The starting design is an antibody Fv that sits across a short loop and the two helices flanking it on prophage P1 protein 12, a phage transcription regulator from Lactobacillales. Every structure and effect described here comes from a computer prediction, and none has been confirmed by experiment.

The target sequence is: MTYTLRIRELRQKLGLSQSALADKSGVPQTTISAIESGTNLTYETAKKLARALGVSTDELSVEVTE

The starting design, numbered sequentially along each chain, is: VH: EVQLLESGGRLVQPGGSLTLSCAASGFTFSKYNMSWLRQAPGKGLEWVSGILGKNGLTYYAASVKGRFTISRDNSKNTLYLQMNSLTADDTAVYYCAKGLWEDDGALPFDYWGQGTLVTVSS VL: DIQMTQSPSTLSASVGDRVNITCRASQSVFKMLAWYQQKPGKAPKFLMYKASNLATGVPSRFSGSGSGTEFTLTISSLQPDDFATYYCQHYLQAPTTFGQGTKVEIK

Predicted starting complex, target first:
């Protein structure tokens, strides 16, 4: 089972910059940049980003069938 | 160093079409978000449309969505605005503006052109 | 859409005065707020980003404060070059919007 993170997609849909998402979520902009480049995120960081993006934590990812 | 020069503004009849151009120099054009803004005579500033540098995603104000199309040609360092179905409410000086950072969202604008006047009148 | 409202619309002041211009957002924009100066017949000039960070070359008599929904641009001692119209802009998300402007005039 493989999941792809939707954080960049959800952020861009709102027209949010990485720095705007950082301010809104309380997650450092450098951490957001790393996550969008493929770094794993902690559950605490996932909760912060989900709240800022207006979604549930489950909505931050989509299952990829291979 | 950074220079933005708009052109193409003229008098157009209601319902008409017009393309604006903005020639950019002094920075790596392809890396930066670009926007069109406008200012009706004696009025305030209004953001019209933006286009991201990296992936070319476009954004529009509700007042122009479906009528205006923003585009860019990175090989010519040129930003464009195609305006269709023009009305008197579109009469304004149109500015080309550069986003402050290479970020891929809404941004402040650190450099502006001098503007080109579009008049929509019968 | 997020609406930006400036006050006052027009402000009469003398050289040397301390001037405050207020910008209010219809919802929180955190610190994603910029300020611009515009003189008649000219393009806007970028003054400030993230509510309080001065753009390159902007004199230190300009300062900004606020977060969330209320922001203030302050000119500590007004100079002849500062008579202009000032605009705030939120850049939290698209669409980005501007306040209606505050004209600072000679008293």
């Amino acid at each position: 089972m493989t999941y792809t993170l939707r954080i960049r997609e959800l952020r861009q849909k709102l027209g949010l910059s990485q720095s705007a998402l950082a301010d809104k979520s309380g997650v450092p902009q450098t951490t957001i940049s790393a996550i969008e480049s493929g770094t794993n995120l902690t559950y605490e960081t996932a909760k912060k980003l989900a709240r800022a993006l207006g979604v549930s934590t489950d909505e931050l990812s989509v299952e990829v069938t291979e | 160093e950074v220079q933005l020069l708009e052109s193409g503004g003229r008098l157009v009849q209601p319902g008409g079409s017009l393309t604006l151009s903005c020639a950019a120099s002094g920075f790596t054009f392809s890396k930066y978000n670009m926007s069109w803004l406008r200012q009706a005579p004696g009025k305030g500033l209004e953001w019209v449309s933006g286009i991201l540098g990296k992936n070319g995603l476009t954004y529009y104000a509700a007042s122009v969505k479906g009528r205006f199309t923003i585009s860019r040609d990175n090989s010519k360092n040129t930003l464009y605005l195609q305006m269709n179905s023009l009305t008197a409410d579109d009469t304004a000086v149109y500015y080309c503006a550069k986003g402050l950072w290479e970020d891929d969202g809404a941004l402040p604008f650190d450099y502006w052109g001098q503007g080109t006047l579009v008049t929509v009148s019968s | 859409d997020i609406q930006m409202t400036q006050s006052p619309s027009t402000l009469s002041a003398s050289v040397g005065d301390r001037v405050n211009i207020t910008c209010r957002a219809s919802q929180s924009v955190f610190k994603m707020l910029a300020w611009y100066q515009q003189k008649p017949g000219k393009a806007p000039k970028f003054l400030m980003y993230k509510a309080s960070n001065l753009a390159t070359g902007v004199p230190s008599r300009f300062s900004g404060s606020g977060s969330g929904t209320e922001f203030t641009l302050t000119i500590s001692s007004l100079q002849p070059d500062d008579f202009a119209t000032y605009y705030c802009q939120h850049y939290l998300q698209a669409p980005t919007t501007f306040g209606q402007g505050t004209k600072v005039e000679i008293k």

The heavy chain covers the first helix and the loop. Heavy D104 forms a salt bridge with target R11 and a hydrogen bond with target Q12, a residue that heavy L57 and Y59 also touch. Heavy A106 and light A94 make backbone hydrogen bonds to target G15 and L14, respectively. Along the second helix, light F30 and M32 rest against the stretch from target A20 to K24.

The first step is heavy N55Y, at a CDR-H2 asparagine that only grazes target Q12. With this mutation, predicted affinity stays about the same. The tyrosine hydrogen-bonds to target R8 and lies against R8 and Q12, but these extra contacts bring no clear gain, and the starting design remains the running best.

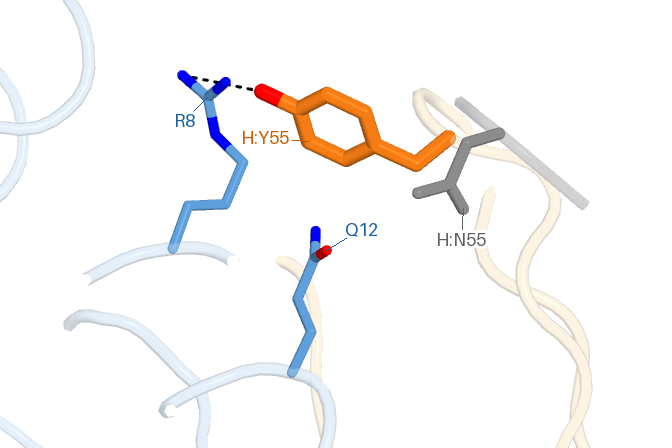
Heavy N55Y beside target R8 and Q12, with the old side chain in gray, the new one in orange and target residues in blue. Here and below, any dashes link polar atoms that lie close in one sampled model; the text counts only contacts that most of the models share.

Light L92P replaces a CDR-L3 leucine that leans on target L16. With it, the binder is predicted to grip the target far worse, and the model finds no convincing placement for it. Proline shortens the hydrophobic side chain and constrains the backbone, either of which could unsettle this loop. Leucine stays.

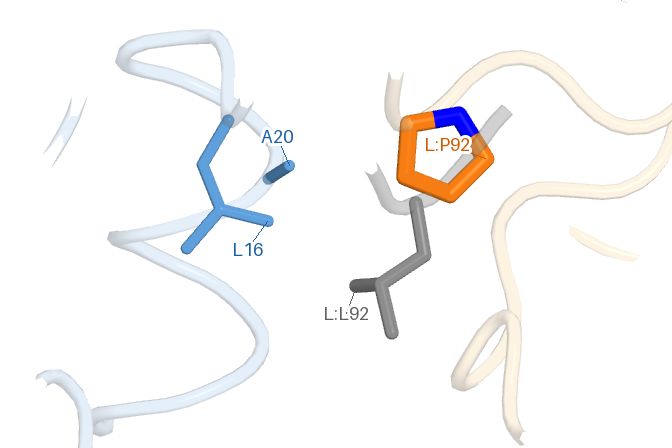
Light L92P with target L16 and A20.

Heavy G105N adds a side chain to a CDR-H3 glycine that brushes target G15, L16 and S17. This variant is expected to bind far less avidly than the running best, and it has no reliable pose. The position may leave no room for a side chain, or may need a backbone shape that suits glycine. The mutation is dropped.

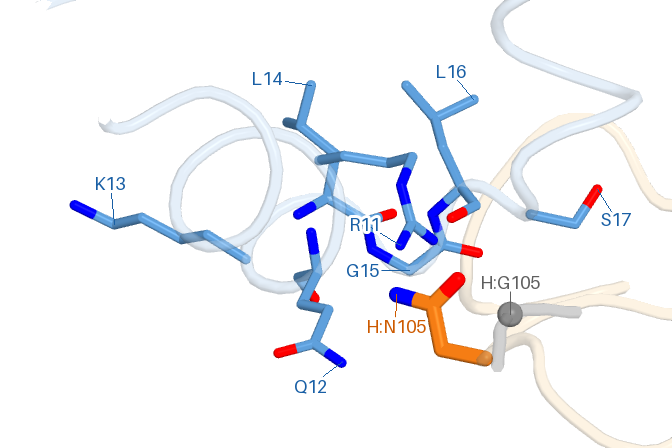
Heavy G105N laid onto the earlier design's pose, with target R11 through S17.

The next step pairs heavy G105N with light F30G, removing a CDR-L1 ring that rests on target D23 and K24. Predicted affinity falls steeply, and the docking is again uncertain. Since G105N does this much alone, the pair says little about F30G. Neither is kept.

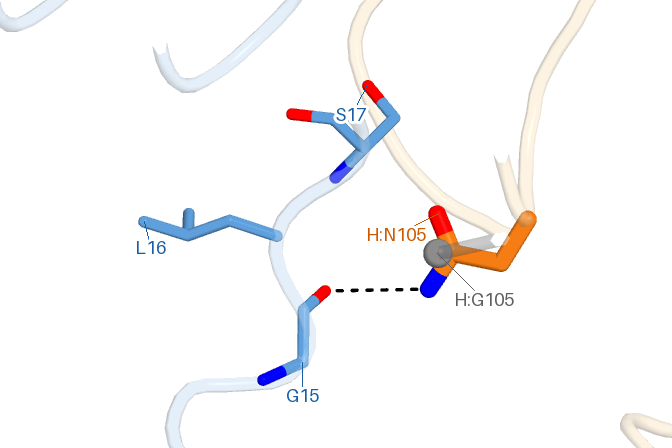
Heavy G105N, from the paired variant, near target G15, L16 and S17.

Light A94F enlarges the CDR-L3 alanine whose backbone bonds to target L14. The modelled grip is worse, with no trustworthy pose. A backbone hydrogen bond needs the chains to come close, and a bulky ring plausibly gets in the way, so alanine stays.

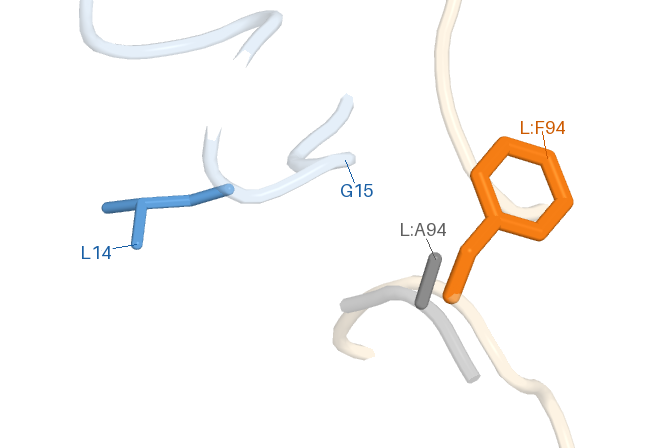
Light A94F beside target L14 and G15.

Heavy N55G/L57I changes two CDR-H2 residues near target Q12, which the asparagine skims and the leucine presses against. The variant is predicted to bind more avidly and becomes the running best. I57 keeps the contact with Q12, while G55 makes no lasting contact. A more adaptable turn or a better-fitting branched side chain might help, but neither mutation can be credited separately.

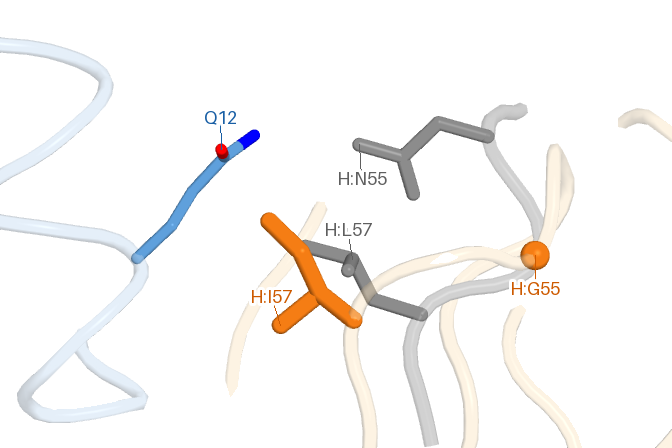
Heavy N55G/L57I with target Q12.

Heavy L107E puts a charge on a CDR-H3 residue that has no consistent contact with the target. Predicted affinity increases, and the mutation joins the running best. The glutamate has no stable contact either, so the contacts do not explain the gain. An indirect effect on the loop's shape is one possibility.

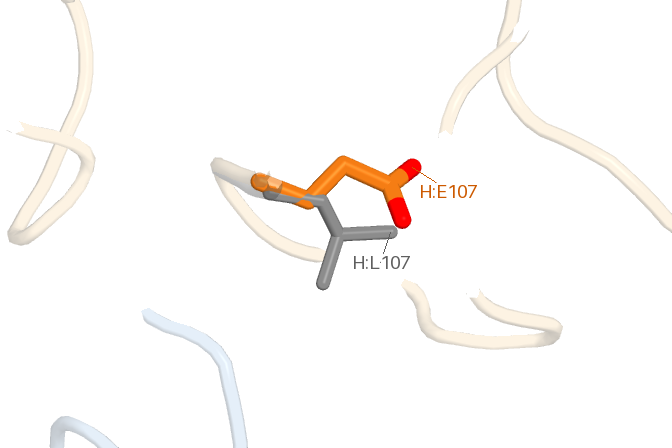
Heavy L107E, with no target residue close enough to be drawn.

Heavy D104W/light L92T alters both the aspartate that engages target R11 and Q12 and the leucine that began against target L16. With the pair, the computed grip is far worse, and no dependable pose emerges. Tryptophan cannot form the salt bridge and threonine offers less hydrophobic surface, but their effects cannot be separated. Both are discarded.

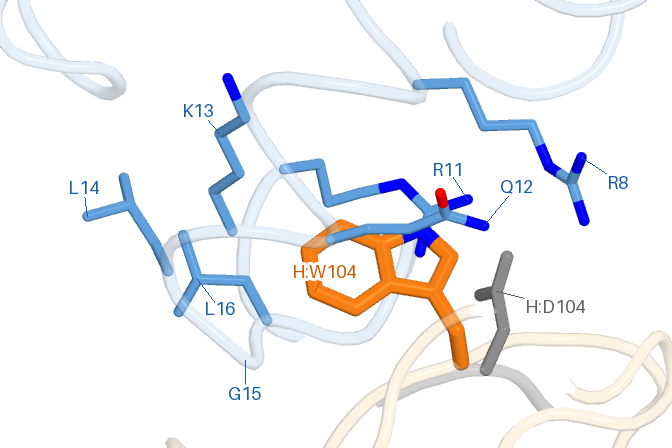
Heavy D104W, from the paired variant, with target R8 and R11 through L16.

Heavy A106G removes the methyl group from the residue whose backbone bonds to target G15. The variant is expected to bind far less avidly than the running best. That hydrogen bond survives, so the contacts offer no explanation, though glycine may make CDR-H3 too flexible. Alanine is retained.

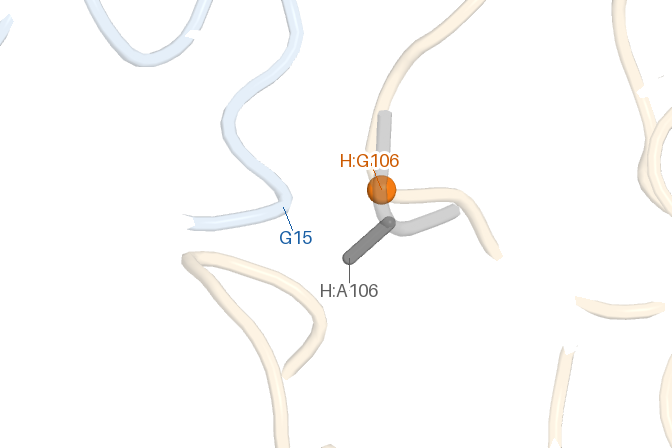
Heavy A106G next to target G15.

Heavy D104Y changes the aspartate facing target R11 and Q12, this time alone. Predicted affinity drops sharply. The salt bridge and the contacts with Q12 vanish, leaving the tyrosine with just a backbone hydrogen bond to target S17, and heavy Y59 stops packing against Q12 as well. A compact acid appears to suit this polar patch much better than a large neutral ring, and D104 stays.

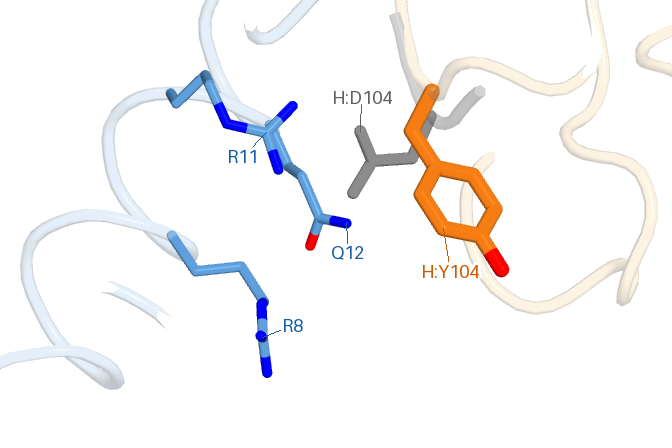
Heavy D104Y with target R8, R11 and Q12.

Heavy I57L/light F30R restores the original leucine beside target Q12 and replaces the ring lying on target D23 and K24. The binder is predicted to grip far worse and has no well-defined pose. Leucine was compatible with the starting pose, which casts suspicion on the arginine, perhaps because it sits near the positive K24. This step cannot settle that, and neither mutation is kept.

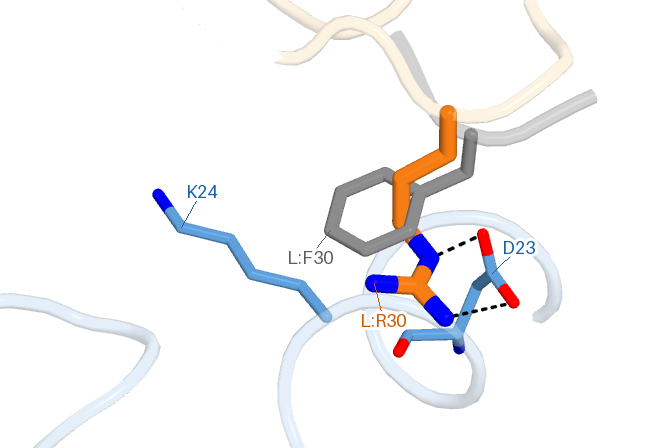
Light F30R, from the paired variant, beside target D23 and K24.

Light M32Y replaces a CDR-L1 methionine that touches target S19 and A20 in the running best. The variant is predicted to bind far more avidly and takes over as the running best. The tyrosine lies against S19, A20 and D23, and forms hydrogen bonds with D23 and with the backbone of S19 and A20. It probably succeeds by offering this helix both a broad, rigid ring and a hydroxyl for its polar groups.

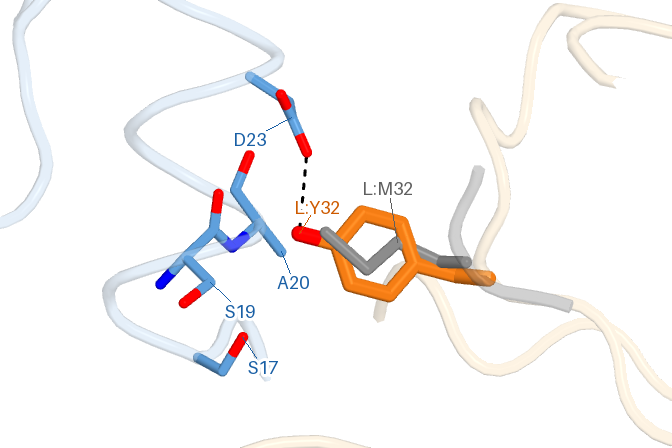
Light M32Y with target S17, S19, A20 and D23.

Light F30E puts an acid in place of the ring covering target D23 and K24. Predicted affinity falls a long way. The glutamate touches D23 but loses K24, so a neutral packing surface seems to have been traded for two like charges side by side. F30 stays.

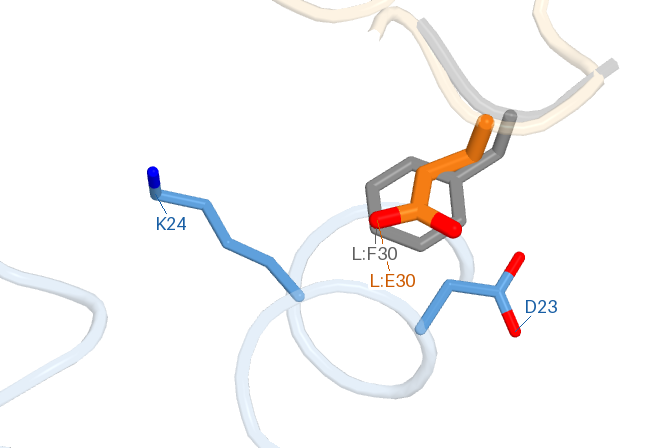
Light F30E beside target D23 and K24.

Heavy G105L/light Y32D changes the glycine skirting target G15 to S17 and the tyrosine bonded to target S19, A20 and D23. The modelled grip is far worse, and the binder cannot be placed with confidence. Leucine may crowd the loop, while aspartate gives up the ring and could repel D23. Either might be responsible, and both are dropped.

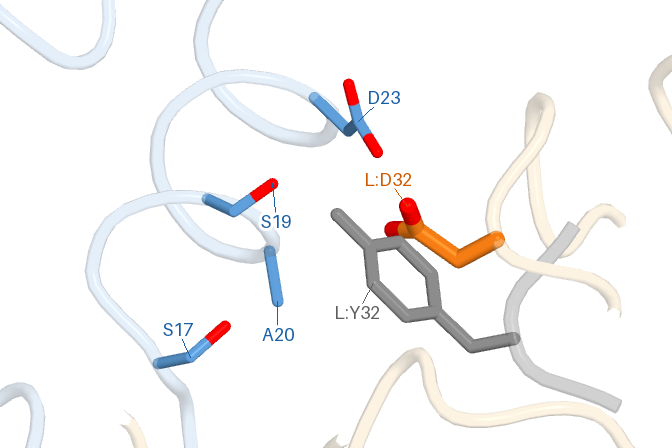
Light Y32D, from the paired variant, with target S17, S19, A20 and D23.

Light Y32I exchanges that same tyrosine, with its packing and hydrogen bonds along the helix, for a purely hydrophobic residue. The variant is expected to bind less avidly than the running best. Isoleucine still rests on target A20 and D23, but it loses S19 and all the hydrogen bonds. As with methionine, hydrophobic contact alone seems to fall short here, and tyrosine stays.

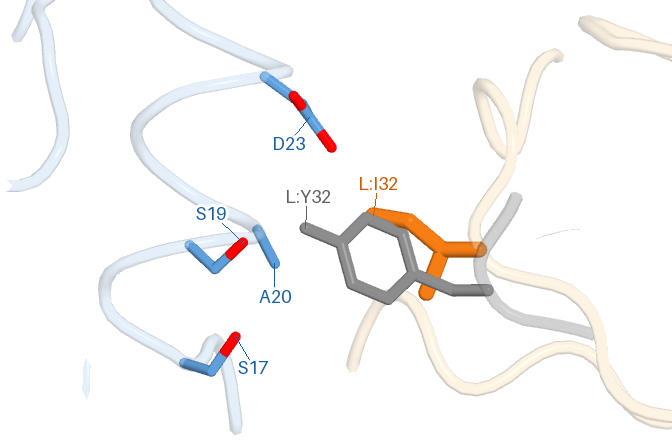
Light Y32I with target S17, S19, A20 and D23.

The best design overall carries heavy N55G/L57I/L107E and light M32Y. It has a confidently modelled interface and is predicted to bind far better than the starting design.

Its sequence is: VH: EVQLLESGGRLVQPGGSLTLSCAASGFTFSKYNMSWLRQAPGKGLEWVSGILGKGGITYYAASVKGRFTISRDNSKNTLYLQMNSLTADDTAVYYCAKGLWEDDGAEPFDYWGQGTLVTVSS VL: DIQMTQSPSTLSASVGDRVNITCRASQSVFKYLAWYQQKPGKAPKFLMYKASNLATGVPSRFSGSGSGTEFTLTISSLQPDDFATYYCQHYLQAPTTFGQGTKVEIK

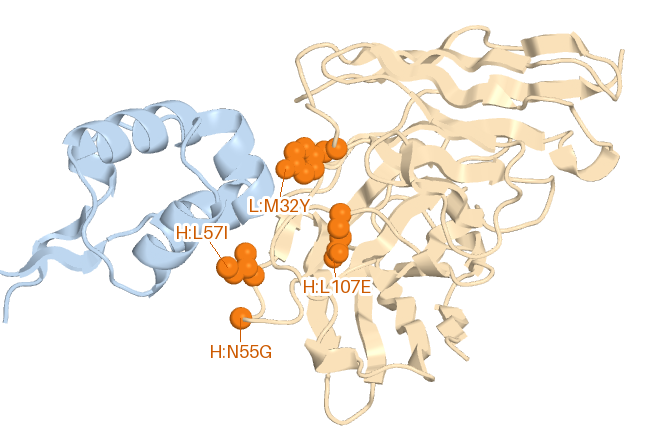
The whole final complex, with the target in pale blue, the binder in pale orange and the side chains that differ from the start as orange spheres.

Against this target, the predictions favor a compact acid at heavy 104 for target R11 and Q12, with heavy I57 and Y59 packed around Q12. On the second helix, they favor tyrosine at light 32, which can both pack and hydrogen-bond, and a neutral ring at light 30 across target D23 and K24.

Between the helices, they favor small residues that let the backbones meet: glycine at heavy 105 and alanine at heavy 106 and light 94. Light Q93 rests on target L16, and leucine is worth keeping at light 92. Heavy E107 and the heavy G55/I57 pairing are also favored, although their contacts do not show why.

The changes to avoid are added bulk at heavy 105 or light 94, glycine at heavy 106, proline at light 92, an aromatic ring at heavy 104 and an acid facing target D23.